Designing a minibinder against a Paenibacillus carrier domain-containing protein

Target sequence: MEHEIENKLSQIINQVKGTDAEFCAEDNFIEQLSMDSMDIIQVIVAIQHEFGLDFFGNQIDIDILNEFGRLADYIKQNAVQAPLGSEL

Starting binder, 90 residues: SKMLEEAREFFERMVKKLGKLEKKILKKAGKGFEKEVRIVSKWYDSLEDKEDEFAEFVVKNSESPEELKKLLESIENFLERIFRKVLDAL

The two are predicted to dock like this:
Amino acid sequence: MEHEIENKLSQIINQVKGTDAEFCAEDNFIEQLSMDSMDIIQVIVAIQHEFGLDFFGNQIDIDILNEFGRLADYIKQNAVQAPLGSEL
Amino acid sequence: SKMLEEAREFFERMVKKLGKLEKKILKKAGKGFEKEVRIVSKWYDSLEDKEDEFAEFVVKNSESPEELKKLLESIENFLERIFRKVLDAL
Repeated sequence: MEHEIENKLSQIINQVKGTDAEFCAEDNFIEQLSMDSMDIIQVIVAIQHEFGLDFFGNQIDIDILNEFGRLADYIKQNAVQAPLGSEL
Repeated sequence: SKMLEEAREFFERMVKKLGKLEKKILKKAGKGFEKEVRIVSKWYDSLEDKEDEFAEFVVKNSESPEELKKLLESIENFLERIFRKVLDAL
């Protein structure tokens, strides 16, 4: 419930890298896992699908990606599932 | 397929553009920016060898040629912003 988004985000990142890491809010997961550009692209696309975000279109910058907690907070505040009044 | 060919051609153009930015970063870089330069070089180098993987991934994640174009442009814009942020910090 309170951690559902963090758990799903961790799952996405770990699936892309084939790891089973745990992340604290201040962790820079890109550096922690030595992620390359294809890894990051895959993570962002997966986030967009899982949470209904238009991450690229909103011009979210690397600053949001540098900290696991900031990315999770962005998802919590912007996921399409929250504004579901329609075909949802 | 046409979408795969389109994605490959876009990828080649994107990599050329990012390569020009990387060269500017390397040329302008001083000792105090080794970490940032290393990140850009790693991401550029890892991307160069990934044309087929990239094309298959973006096509798999697009339901139409229009969606493919939007996804390709979004990815390019994202990577270009990162490289330019590094260049602007120099």

All structures and outcomes here come from a structural model, so they are predictions that no experiment has checked.

1. Does F57I+I75A weaken or strengthen the binder's grip? F57, on its third helix, rests against target M38, I41, Q42 and V45, while I75, on its fourth, meets target I41 and F56. The predicted grip is far weaker, and the model finds no convincing placement. Both mutations shrink side chains covering a greasy patch, which probably leaves gaps, though either could be responsible.

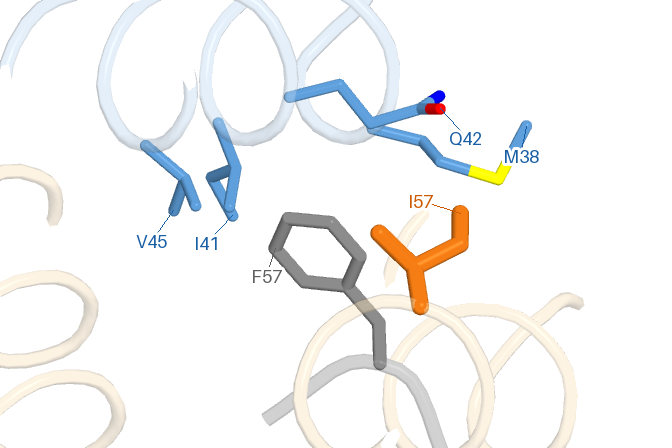
F57I beside target M38, I41, Q42 and V45, with the old side chain in gray, the new one in orange and target residues in blue. Here and below, any dashes link polar atoms that lie close in one sampled model; the text follows the consensus of the predictions, so the two can differ.

2. Should we expect F54Y+L71I to leave binding intact or change it? F54, on the third helix, lies against target M38 and I41, and L71, on the fourth, grazes target V45 and F56. Predicted binding changes for the worse. Y54 keeps its packing and adds hydrogen bonds to target S37 and the M38 backbone, but I71 loses steady contact. The differently branched isoleucine may fit poorly, though this pair cannot establish that.

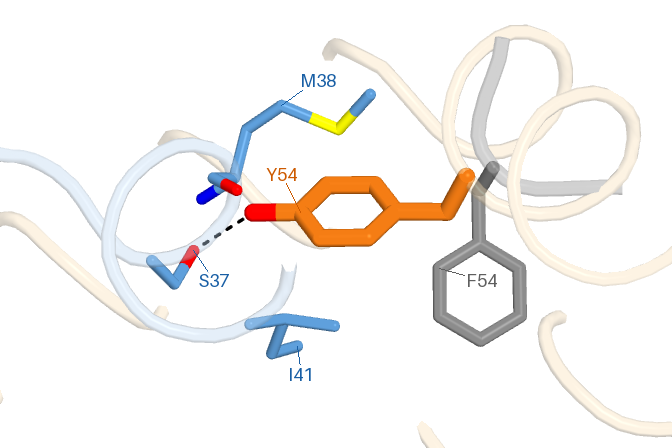
F54Y beside target S37, M38 and I41.

3. Is binding worse or better with F78R? From the fourth helix, F78 nestles among target I40, I44, F56 and L65. Modelled binding is far worse, with no reliable arrangement of the complex. Burying a charge among these hydrophobic side chains is probably too costly.

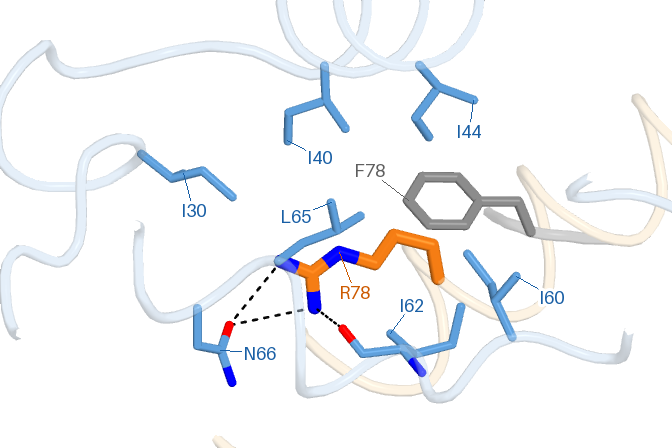
F78R beside target I40, I44, I60, I62 and L65.

4. Does K42F+K85Q loosen or tighten the grip? K42, on the second helix, hydrogen-bonds to the backbone of target S34, and K85, on the fourth, forms a salt bridge with target D63. The computed grip tightens, making this the new parent. F42 lies against target D36, S37 and I40, while Q85 only brushes target Q59. Binder K50 pairs with target D36, though binder K35 parts from target E31. Added packing may outweigh the lost polar bonds, but neither mutation can be credited alone.

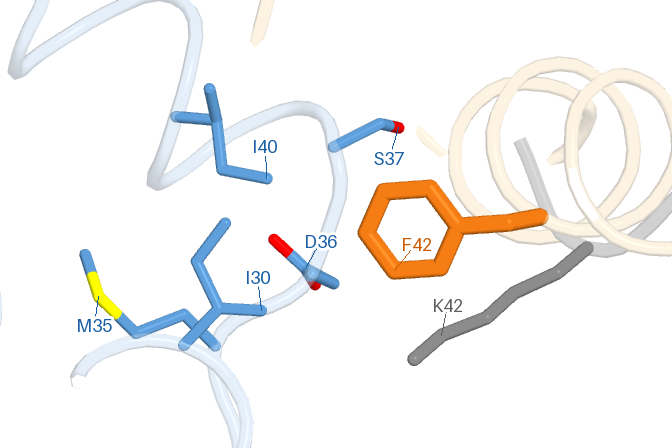
K42F beside target D36, S37 and I40, with the old binder laid onto the new pose.

5. Will E36K+I39Q preserve binding or alter it? Both positions are on the second helix, and neither touches the target consistently. Predicted binding improves, and both mutations are carried forward. K36 forms a salt bridge with target D63, Q39 hydrogen-bonds to target N66, and both lean on target I62. Binder K35 regains target E31, while binder F42 leaves target S37 and I40. Together, the mutations seem to give this acidic, polar edge matching partners.

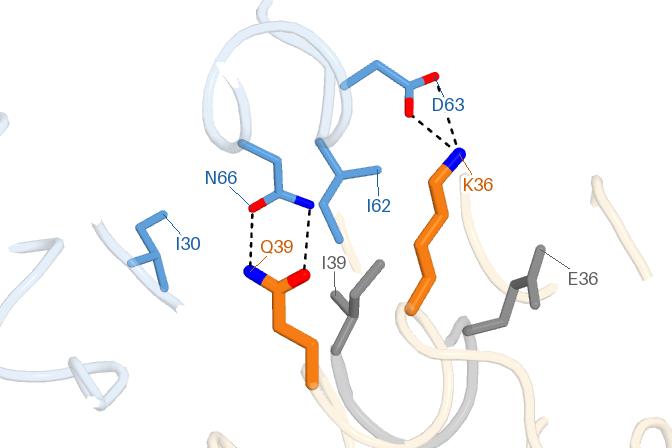
E36K+I39Q beside target I62, D63 and N66, with the old binder laid onto the new pose.

6. Is binding better or worse with L71Q? In the parent, L71 sits against target F56. Binding is predicted to be far worse. Q71 merely skims target V45, the binder shifts, and its salt bridges to target E31 and D63 disappear. A polar amide is probably a poor replacement for leucine beside this aromatic ring.

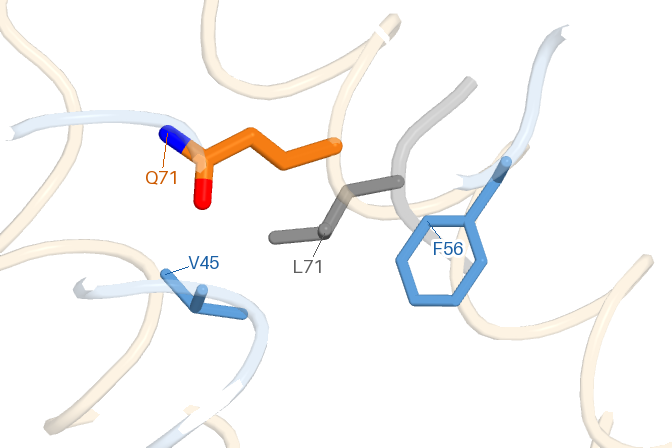
L71Q beside target V45 and F56.

7. Does L79F strengthen or weaken the grip? L79, on the fourth helix, only just reaches target S37 and I41. The modelled grip is essentially unchanged, so the parent stays. F79 makes fuller contact with the same residues, which suggests there is room for a ring but little reward for filling it.

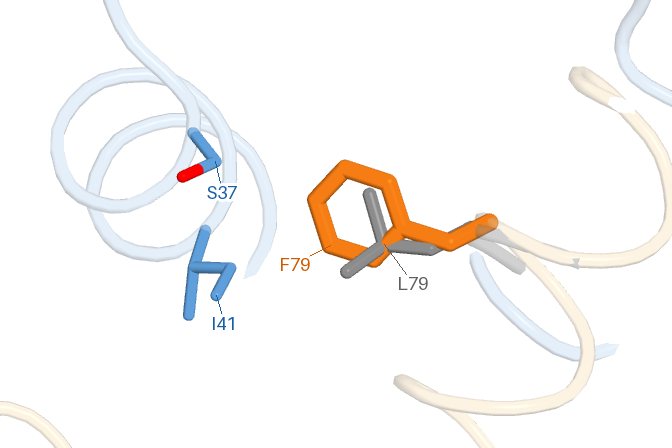
L79F beside target S37 and I41.

8. Should S46K+S74M leave binding as it is? S46, on the second helix, touches target D36, and S74, on the fourth, touches target F56. Predicted binding gets worse. M74 still meets F56, but K46 finds no lasting partner despite the nearby acid. The binder moves and loses its salt bridges to target E31 and D63, perhaps because one or both longer side chains crowd the interface.

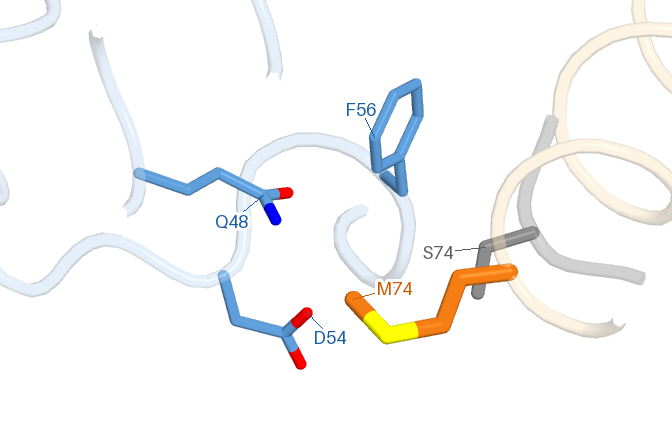
S74M beside target Q48, D54 and F56.

9. Is binding worse or better with R81D? R81, on the fourth helix, rests against Q59 in a target loop. Computed binding is better, and this variant becomes the parent. D81 also touches Q59, and binder S46 gains a hydrogen bond to target S37, while a few contacts with target D61 and I62 go. These changes do not clearly explain the gain.

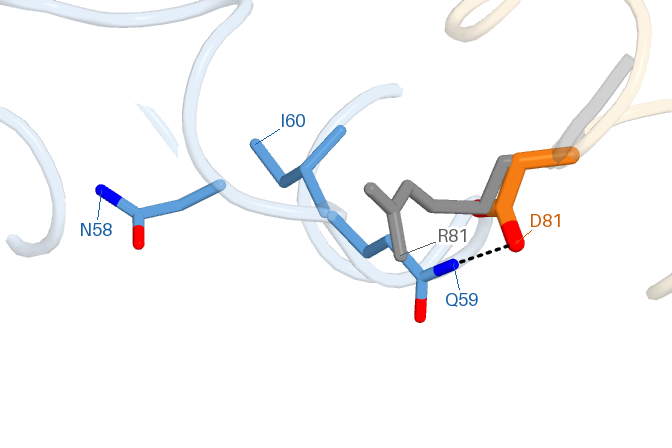
R81D beside target N58, Q59 and I60.

10. Does F54Y on its own weaken or strengthen the grip? F54 still covers target M38 and I41. Neither: the predicted grip is about the same, and the parent is kept. Y54 hydrogen-bonds to target S37 and the M38 backbone but gives up I41, possibly an even trade. This casts suspicion on L71I in variant 2, although the parent was different then.

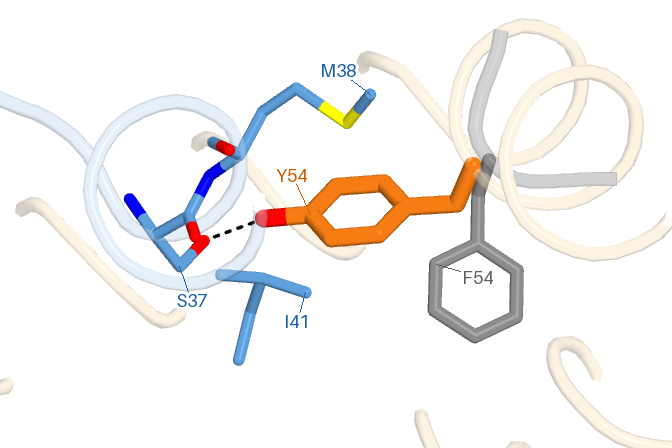
F54Y beside target S37, M38 and I41.

11. Would N61Q+D81R leave binding intact or change it? N61, on the third helix, makes glancing contact with target V45 and H49, and D81 touches target Q59. Modelled binding changes for the worse. Q61 settles against V45 and R81 hydrogen-bonds to the backbone of target F56 and N58, while binder L71 loses F56. Undoing the helpful R81D is a plausible cause, though N61Q may contribute.

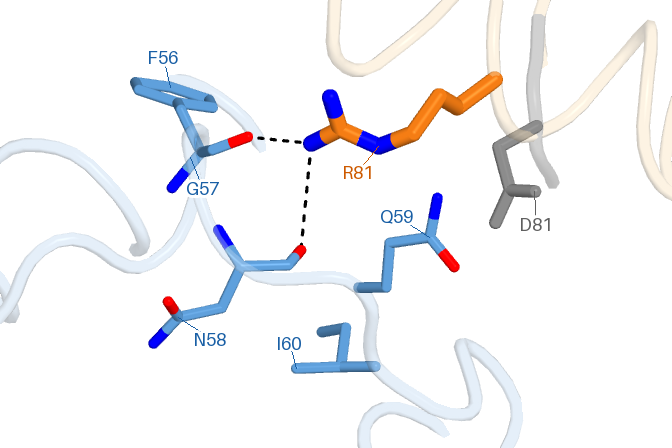
D81R beside target F56, N58, Q59 and I60.

12. Is binding better or worse with E53V? E53, on the third helix, lies against target M38. The prediction is far worse. V53 still touches M38, so the local contact does not explain it, but distant salt bridges to target E31 and D63 vanish. Valine suits helices less well than glutamate and might disturb how the binder sits.

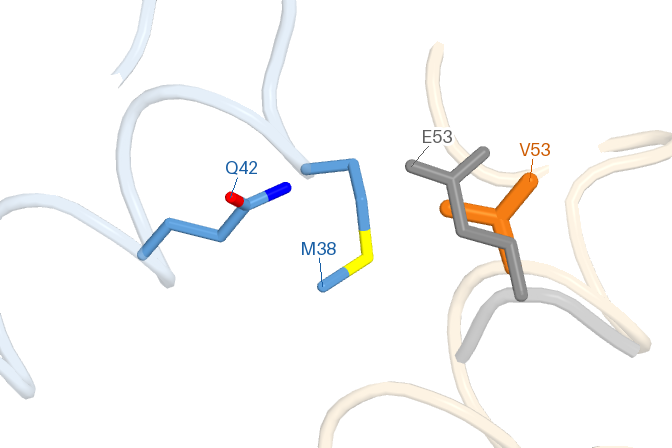
E53V beside target M38 and Q42.

13. Does L47Y+F54D tighten or loosen the grip? L47, on the second helix, touches target S37, and F54 covers target M38 and I41. The computed grip is much looser. Y47 hydrogen-bonds to S37 and reaches M38, but D54 keeps only M38, and binder F57 also loses I41. Trading a ring for a short acid beside a hydrophobic surface is the likelier culprit, although L47Y is not tested alone.

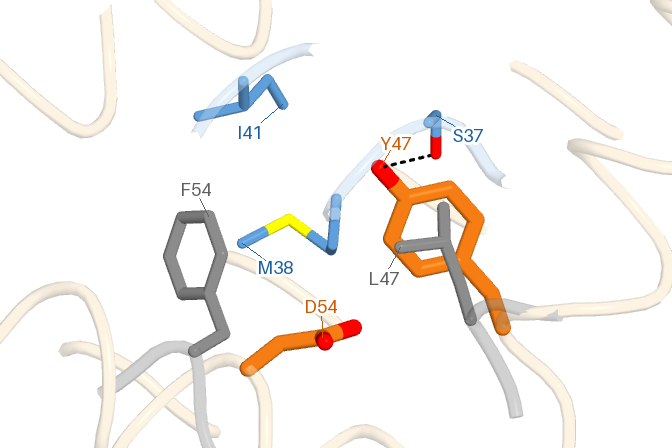
L47Y+F54D beside target S37, M38 and I41.

14. Should we expect S46N to preserve binding or alter it? S46 now touches target D36 and hydrogen-bonds to target S37. Predicted binding stays about the same, and the parent stands. N46 keeps the D36 contact without the hydrogen bond, suggesting that this bond is dispensable and a modestly larger side chain fits.

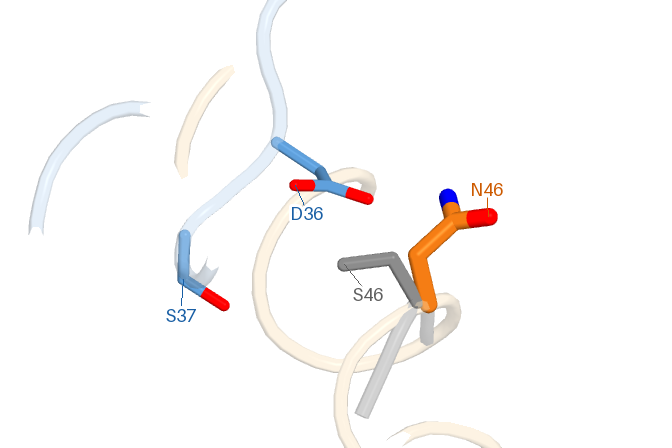
S46N beside target D36 and S37.

15. Is binding worse or better with S46A+D81R? S46 contacts target D36 and S37, and D81 contacts target Q59. Modelled binding is worse. A46 retains only D36, R81 again bonds to the backbone of target F56 and N58, and binder F78 and Q85 let go of target I60. Since S46N sheds the S37 bond harmlessly, the arginine is the stronger suspect.

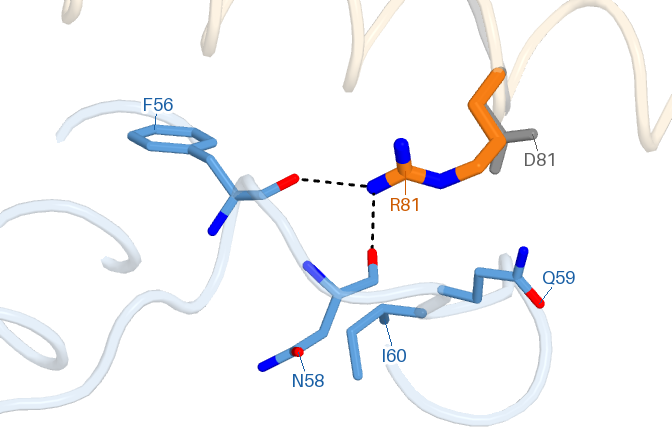
D81R beside target F56, N58, Q59 and I60.

16. Does V37A+D81R strengthen or weaken the grip? V37, on the second helix, has no regular contact with the target, while D81 meets target Q59. The predicted grip weakens. A37 likewise stays clear, R81 makes the same backbone bonds, and binder F78 again loses target I60. Three different pairings with D81R have now fared worse, which points to the arginine despite its extra hydrogen bonds.

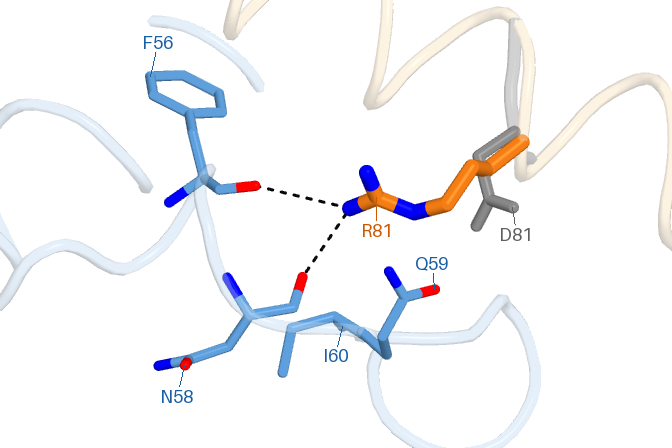
D81R beside target F56, N58, Q59 and I60.

17. Will S46H leave binding intact or change it? The parent's serine sits against target D36 and bonds to target S37. Computed binding changes greatly for the worse. H46 holds neither residue, and the binder's salt bridges to target E31 and D63 break. Taken with the lysine and asparagine variants, this suggests that the position has little room for bulk.

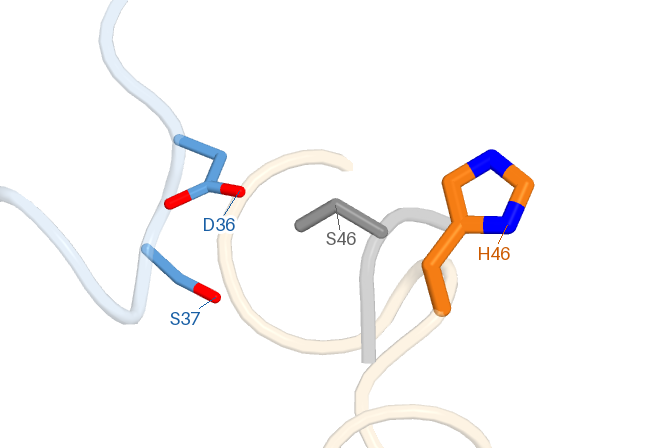
S46H beside target D36 and S37.

The best design overall is variant 9, which carries E36K+I39Q+K42F+R81D+K85Q. It is predicted to bind far better than the starting design, with a confidently modelled interface.

Final sequence: SKMLEEAREFFERMVKKLGKLEKKILKKAGKGFEKKVRQVSFWYDSLEDKEDEFAEFVVKNSESPEELKKLLESIENFLEDIFRQVLDAL

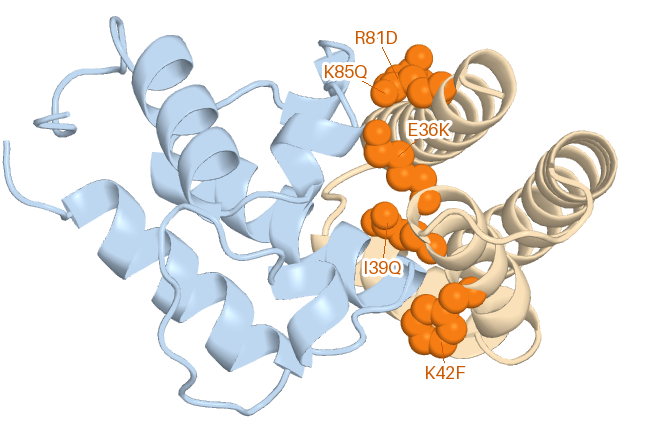
The whole final complex, with the target in pale blue, the binder in pale orange and side chains that differ from the start as orange spheres.

What does this target want from a binder? The predictions favor hydrophobic cover across its helices. Binder F54 and F57 lie over target M38 and I41, L71 and I75 meet target F56, and F78 sits among target I44, F56, I60 and L65. Binder W43, never mutated here, covers target I30, D36, S37 and I40. Tyrosine is tolerated at binder position 54, as is phenylalanine at 79.

Around that core, the predictions favor lysines facing the target's acids: binder K35 with target E31, K36 with target D63 and K50 with target D36. Binder Q39 supplies an amide for target N66, and F42 and Q85 help as a pair. Binder position 46 does best with serine or asparagine, 53 with glutamate rather than valine, and 81 with aspartate rather than arginine.

The model argues against charged or polar replacements in the hydrophobic core, shrinking binder F57 and I75 together, and bulk at binder position 46. Extra hydrogen bonds alone are no guarantee of better predicted binding.